The nanobody in this handout has to grip a surface that makes two demands at once. Part of the site is greasy and built largely from prolines and aromatic rings, which reward nonpolar contact. Right beside it lie acidic side chains, which reward positive charge and hydrogen bonds and may repel a misplaced negative charge. The target is the AraC effector-binding domain-containing protein from Actinomycetes. Every structure and every verdict on binding here is computed, not measured.

Target sequence: MGEPQVVERAAQPYAAIGRSVTMAQLGEVLPPLNARVADWLDEHGGRISGPPFWRYRVIDMERELRVDVGFPTETVLDGDDEVSTGELPAGRYVDVVHHGHPDTLVGATADLLAWAEAQGLVFDRHDGPDGDVWESRLEFYLTDPDDEPDLGAWDTELAFKLA

Starting nanobody sequence: EVQLVESGGGLVQTGDSLRLSCAASGSIHPFSAMAWFRQAPGKQRELVARVASSGSADYADFAKVRFTISRDTAKQTVYLQMSSLRPEDTAVYYCAVEGMWRTYWGQGTQVTVSS

Numbering simply runs along each chain as shown. In the starting model, the binder's CDR1 and CDR3 do most of the work. CDR1 uses Ser27, His29 and Phe31 against the target's Pro149, Trp154, Gly27 and Pro31. CDR3 places Met100 and Trp101 on the greasy part, while Arg102 and Tyr104 face the acids. Each variant below is compared with the template, meaning the best design so far.

What happens if the positive charge in the middle of CDR3 is traded for an aromatic ring, R102Y? The variant is predicted to be strongly deleterious, so the template stays as it is. In the template, the binder's Arg102 forms a salt bridge with the target's Asp144 and Asp146. With Tyr102, the model finds no dependable placement on the target. A likely reason is that tyrosine has no positive charge to offer the two acids.

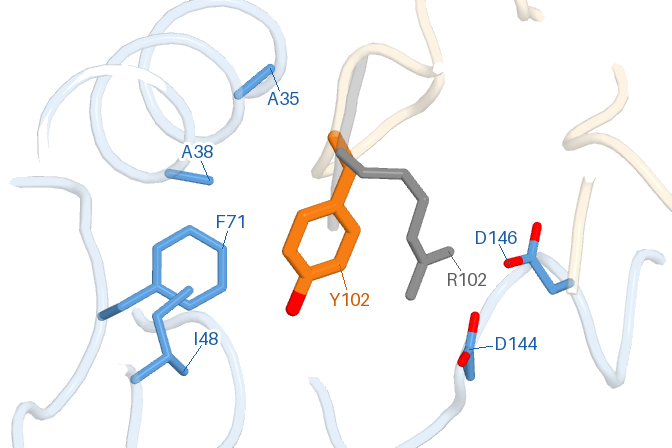
R102Y in close-up, with the old side chain in gray, the new one in orange and target residues including Asp144, Asp146 and Phe71 in blue. Throughout, dashed lines are the polar contacts of just the one model drawn; some don't hold up in repeat predictions, and the text doesn't count them.

How does CDR1 respond to I28D, which puts an acid where a greasy side chain was? This edit is expected to give a far weaker binder, and the template is kept. Ile28 of the binder has no steady contact with the target to lose, and the variant has no trustworthy pose to inspect. The contacts therefore don't explain the drop. It may be that a charge is simply a poor replacement for a nonpolar side chain in this part of the loop.

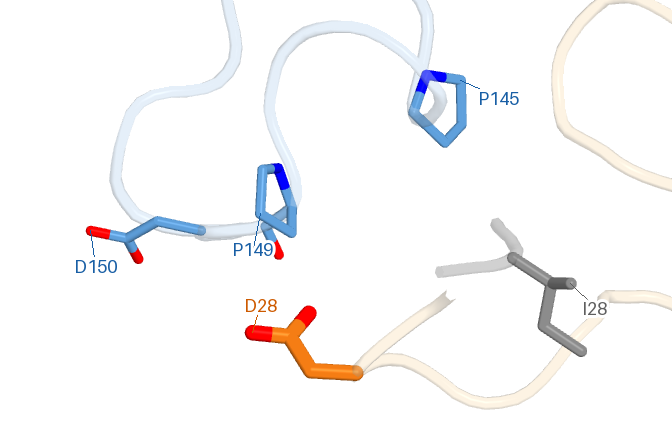
I28D laid onto the earlier design's pose, near the target's Pro145, Pro149 and Asp150.

Does CDR3 need its tryptophan, or will a smaller aromatic do, as in W101F? The edit is predicted to be neutral, and the template does not change. Trp101 of the binder rests against the target's Pro51, Pro52, Thr143, Asp144 and Pro145, and its side chain hydrogen-bonds to the backbone of Thr143. Phe101 gives up that hydrogen bond and the Pro51 contact but keeps the other four. The retained aromatic ring probably supplies much of what matters here.

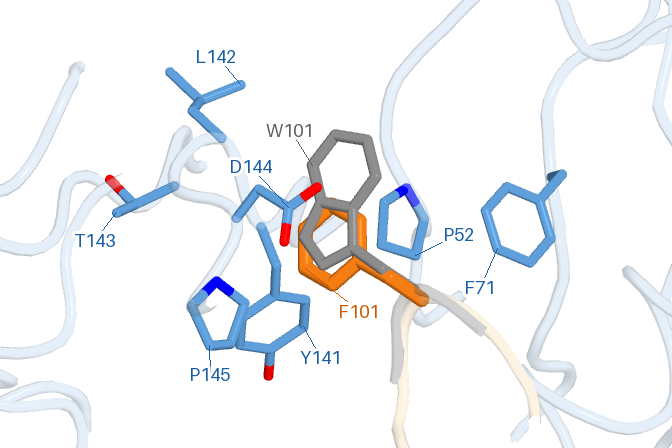
W101F in close-up, with the target's Pro52, Thr143, Asp144 and Pro145 among the residues drawn.

What does a negative charge do at the start of CDR1, in S27D? It is predicted to be advantageous, and the variant becomes the new template. Ser27 of the binder sits against the target's Pro149, whereas Asp27 only grazes it. The direct contact has thinned while the prediction has improved, so the contacts don't account for the gain.

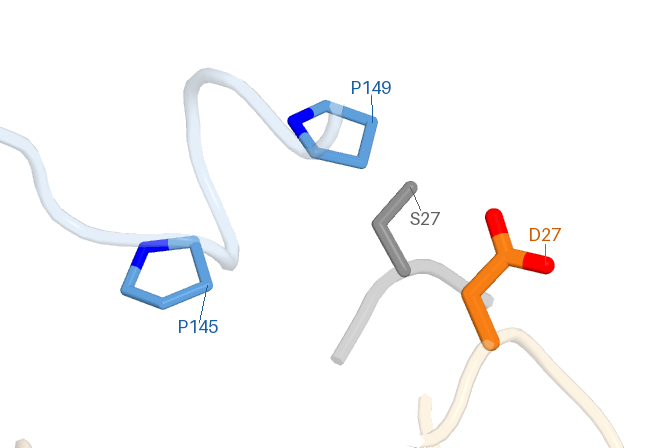
S27D in close-up, beside the target's Pro145 and Pro149.

Could a small nonpolar side chain stand in for the CDR3 arginine, as in R102V? The edit is predicted to be severely damaging, and the template carries on unchanged. Arg102 of the binder again starts out in its salt bridge with the target's Asp144 and Asp146, and the valine variant cannot be placed with any confidence. Like tyrosine, valine lacks the positive charge, which is the simplest explanation for both results.

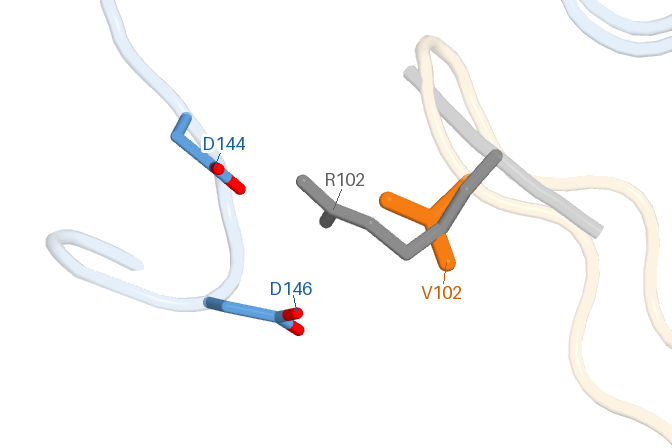
R102V laid onto the earlier design's pose, facing the target's Asp144 and Asp146.

What if the CDR1 histidine becomes a phenylalanine, H29F? This variant is expected to be a stronger binder, and it takes over as the template. In the S27D background, His29 touches the target's Pro145; Phe29 reaches Pro31, Pro145 and Trp154. Elsewhere, the binder's Arg50 moves against the target's Arg36, bringing like charges close, and Ala52 loses its contact with Glu28. The wider nonpolar contact at position 29 is a plausible source of the gain, though these other shifts blur the picture.

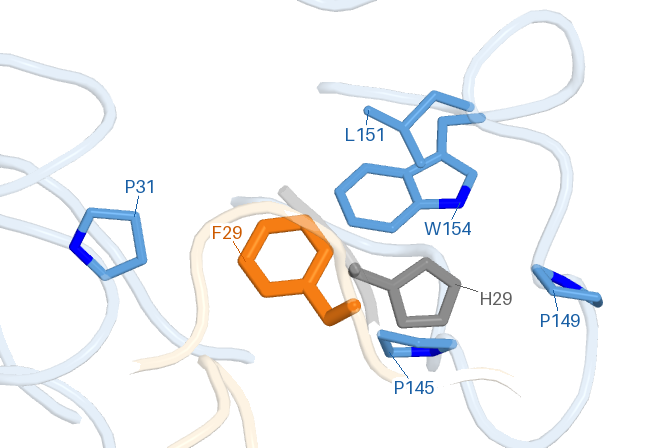
H29F in close-up, with the target's Pro31, Pro145, Leu151 and Trp154 among the residues drawn.

Is a flexible nonpolar chain as good as a flat ring at the end of CDR1, in F31M? The edit is predicted to be deleterious, so the template keeps Phe31. That phenylalanine lies on the target's Gly27 and Pro31, while Met31 holds only Gly27. The close approach of the binder's Arg50 to the target's Arg36 also disappears. Losing the Pro31 contact may contribute, but this one variant does not show that position 31 must be large.

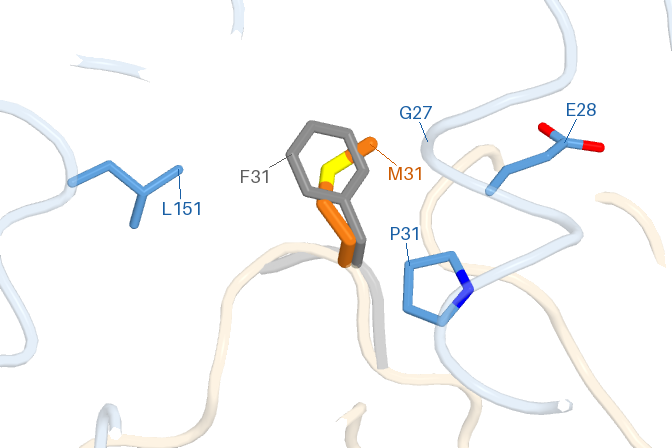
F31M in close-up, near the target's Gly27, Glu28, Pro31 and Leu151.

What if that same phenylalanine is cut back to glycine while the CDR3 methionine changes too, F31G with M100L? Together the edits are predicted to be beneficial, and the pair becomes the new template. Gly31 of the binder makes only light contact with the target's Gly27, Glu28, Pro31 and Pro32. Met100 touched Pro31, Asn34, Pro52, Trp54 and Tyr141; Leu100 keeps all of these except Trp54 and adds Trp154. The backbones of the binder's Gly99 and the target's Ala35 now share a hydrogen bond, while Arg50 no longer rests on Arg36. The new backbone bond may help, but neither edit can claim the credit alone.

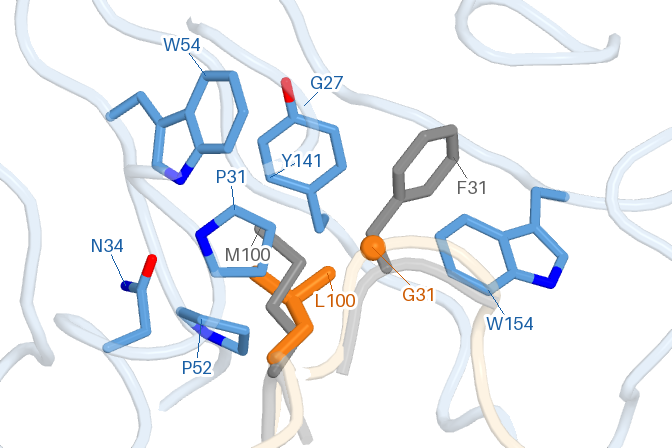
M100L and F31G in close-up, with the target's Gly27, Pro31, Trp54, Tyr141 and Trp154 among the residues drawn.

Would a still larger aromatic do more in CDR1, as in F29W? It is expected to be a weaker binder, and the template retains Phe29. In the current template, Phe29 touches the target's Pro31, Pro145, Leu151 and Trp154. Trp29 keeps three of these and loses Pro145. The bulkier side chain probably fits this spot less well.

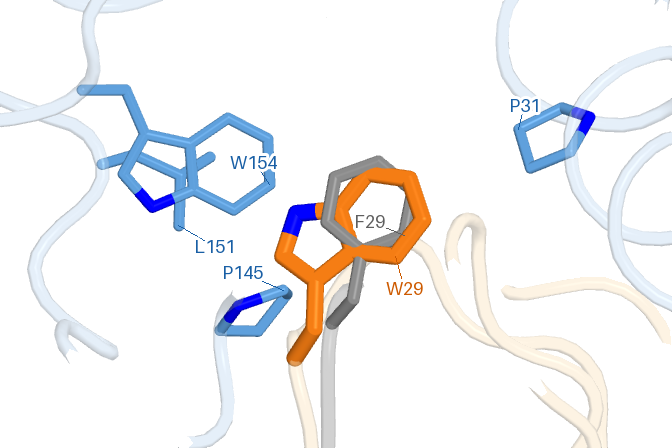
F29W in close-up, near the target's Pro31, Pro145, Leu151 and Trp154.

What follows from restoring the histidine and also trimming a CDR3 threonine, F29H with T103S? The pair is predicted to be tolerated, with no clear change, and the template stands. His29 of the binder keeps the target's Pro31 and Trp154 but loses Pro145 and Leu151. Ser103 preserves the hydrogen bond that Thr103 makes to the target's Asp39, and Leu100 picks up Trp54. Serine and threonine both carry a hydroxyl, which fits the surviving bond. Because the edits came together, one could be masking the other's effect.

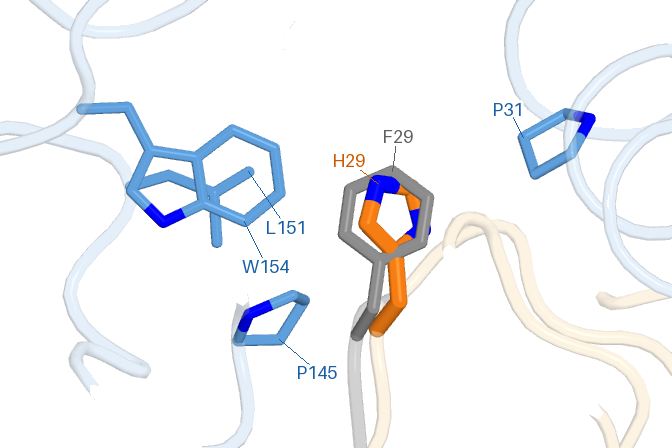
F29H in close-up, near the target's Pro31, Pro145, Leu151 and Trp154.

What if the hydroxyl at that CDR3 position goes altogether, T103L? The edit is predicted to be heavily damaging, and the template is left alone. Thr103 of the binder hydrogen-bonds to the target's Asp39; the leucine variant settles into no reliable pose. Leucine's side chain cannot form a hydrogen bond, so it leaves this acid without its partner, a likely part of the problem.

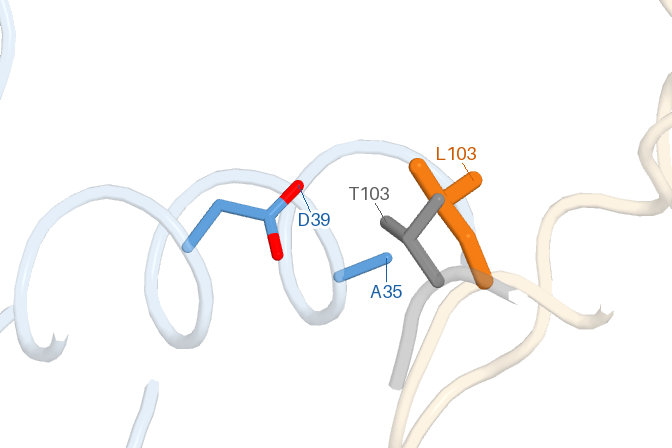
T103L in close-up, beside the target's Ala35 and Asp39.

Can CDR1 use a nonpolar side chain without a ring while CDR2 gains an acid, F29L with A52D? This pair is expected to bind far more weakly, so neither edit is carried forward. Phe29 starts with its four contacts on the target's Pro31, Pro145, Leu151 and Trp154, and Ala52 just reaches Glu28. Neither replacement can be placed securely. Asp52 would bring a negative charge near the target's Glu28, a possible cause, but the pair cannot show which edit does the harm.

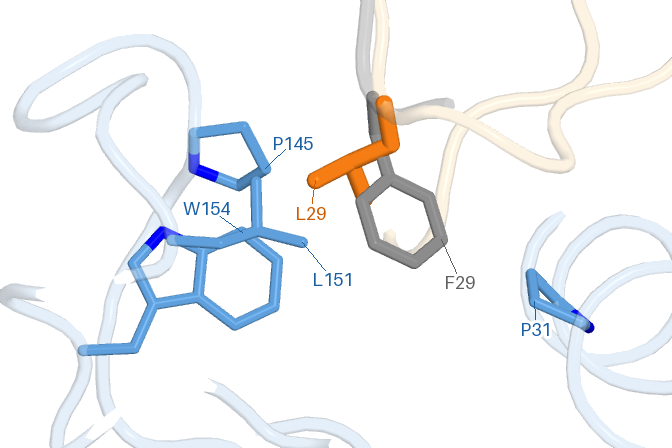
F29L laid onto the earlier design's pose, near the target's Pro31, Pro145, Leu151 and Trp154.

Does W101F behave differently now that the rest of the interface has changed? Once more it is predicted to be neutral, and the template keeps its tryptophan. The exchange is the same as before: Phe101 of the binder holds the target's Pro52, Thr143, Asp144 and Pro145, but loses Pro51 and the hydrogen bond to the backbone of Thr143. An aromatic ring again seems to be enough.

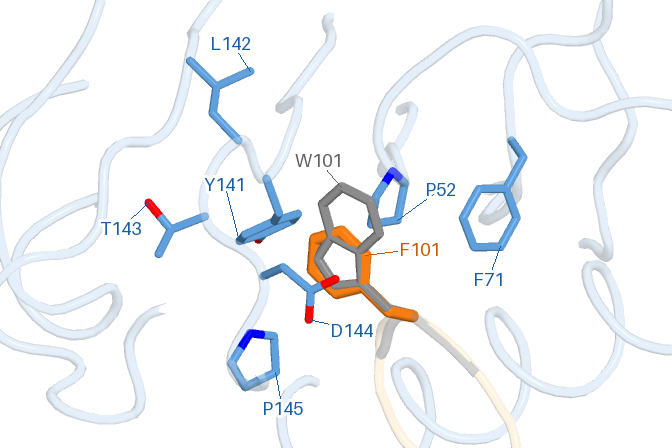
W101F in the newer template, with the target's Pro52, Tyr141, Thr143, Asp144 and Pro145 among the residues drawn.

What if CDR1 swaps its acid for a large ring while CDR3 tries a different basic residue, D27W with R102H? Together they are predicted to be strongly deleterious, and the template remains in place. Asp27 of the binder now rests on the target's Pro149, and Arg102 still bridges Asp144 and Asp146; the double variant gives no pose worth reading. Histidine is usually only partly charged, so a weakened salt bridge is a reasonable suspect, though D27W may share the blame.

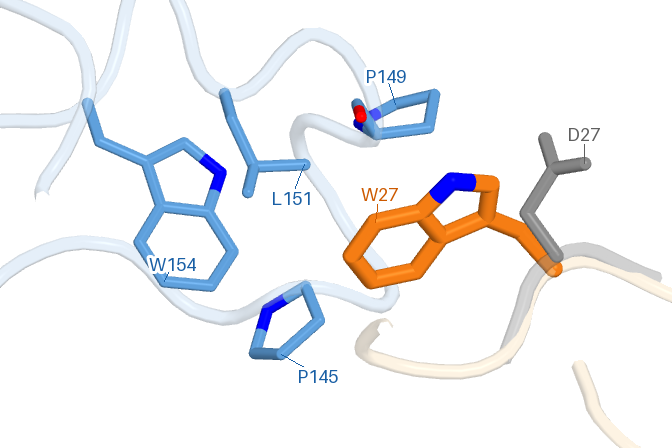
D27W in close-up, near the target's Pro145, Pro149, Leu151 and Trp154.

And if tryptophan at position 29 is joined by an acid at position 31, F29W with G31E? The pair is predicted to be severely damaging, and the template holds. Phe29 begins with its four nonpolar contacts and Gly31 with its light touches on the target's Gly27, Glu28, Pro31 and Pro32, but the variant's own placement is too uncertain to compare. F29W alone is expected to be weaker by a smaller margin. The added negative charge near the target's Glu28 may therefore deepen the loss.

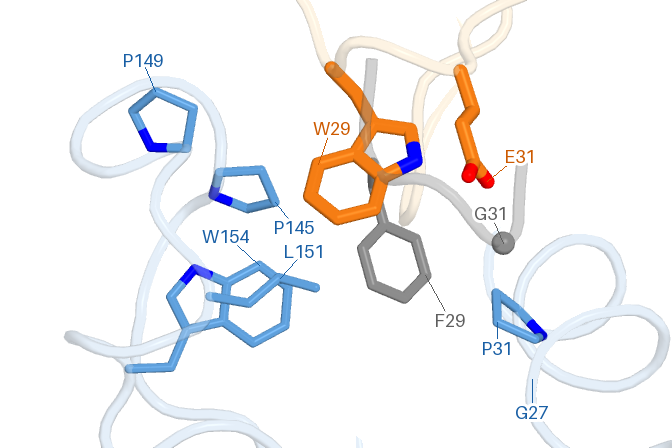
F29W and G31E in close-up, with the target's Gly27, Pro31, Pro145, Leu151 and Trp154 among the residues drawn.

The best design overall is thus the template that carries S27D, H29F, F31G and M100L. It is expected to be a far stronger binder than the starting nanobody.

Final nanobody sequence: EVQLVESGGGLVQTGDSLRLSCAASGDIFPGSAMAWFRQAPGKQRELVARVASSGSADYADFAKVRFTISRDTAKQTVYLQMSSLRPEDTAVYYCAVEGLWRTYWGQGTQVTVSS

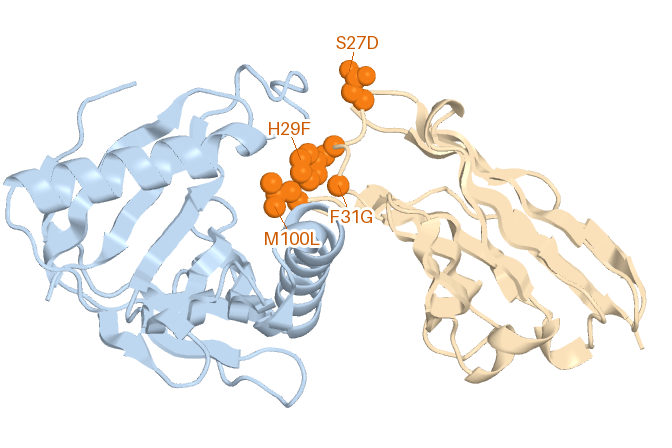
The whole final complex, with the target in pale blue, the binder in pale orange and the side chains that differ from the start as orange spheres.

What does this target want from a binder? The predictions favor a CDR3 that serves both halves of the site. Arg102 is its firmest requirement: tyrosine and valine each fail there alone, and histidine fails in a pair, so a full positive charge should face the target's Asp144 and Asp146. Position 103 wants a small side chain with a hydroxyl for Asp39; threonine serves, serine is tolerated alongside F29H, and leucine is not. Position 101 wants an aromatic ring, with tryptophan and phenylalanine about equal. Position 100 suits a nonpolar side chain, and leucine does well there in company with Gly31.

In CDR1, phenylalanine at position 29 is a sound choice against the target's prolines and Trp154. Tryptophan looks worse, while histidine seems acceptable in the later template when paired with T103S. Asp27 is favored over serine for reasons the contacts leave open. Position 31 need not be large: glycine works alongside Leu100, though methionine falls short of phenylalanine in the earlier template.

The main thing to avoid is losing the positive charge at 102 or the hydroxyl at 103. New acids also deserve caution at positions 28, 31 and 52, although the evidence at 31 and 52 comes only from paired edits. Asp27 shows that the advice is about position, not a ban on negative charge.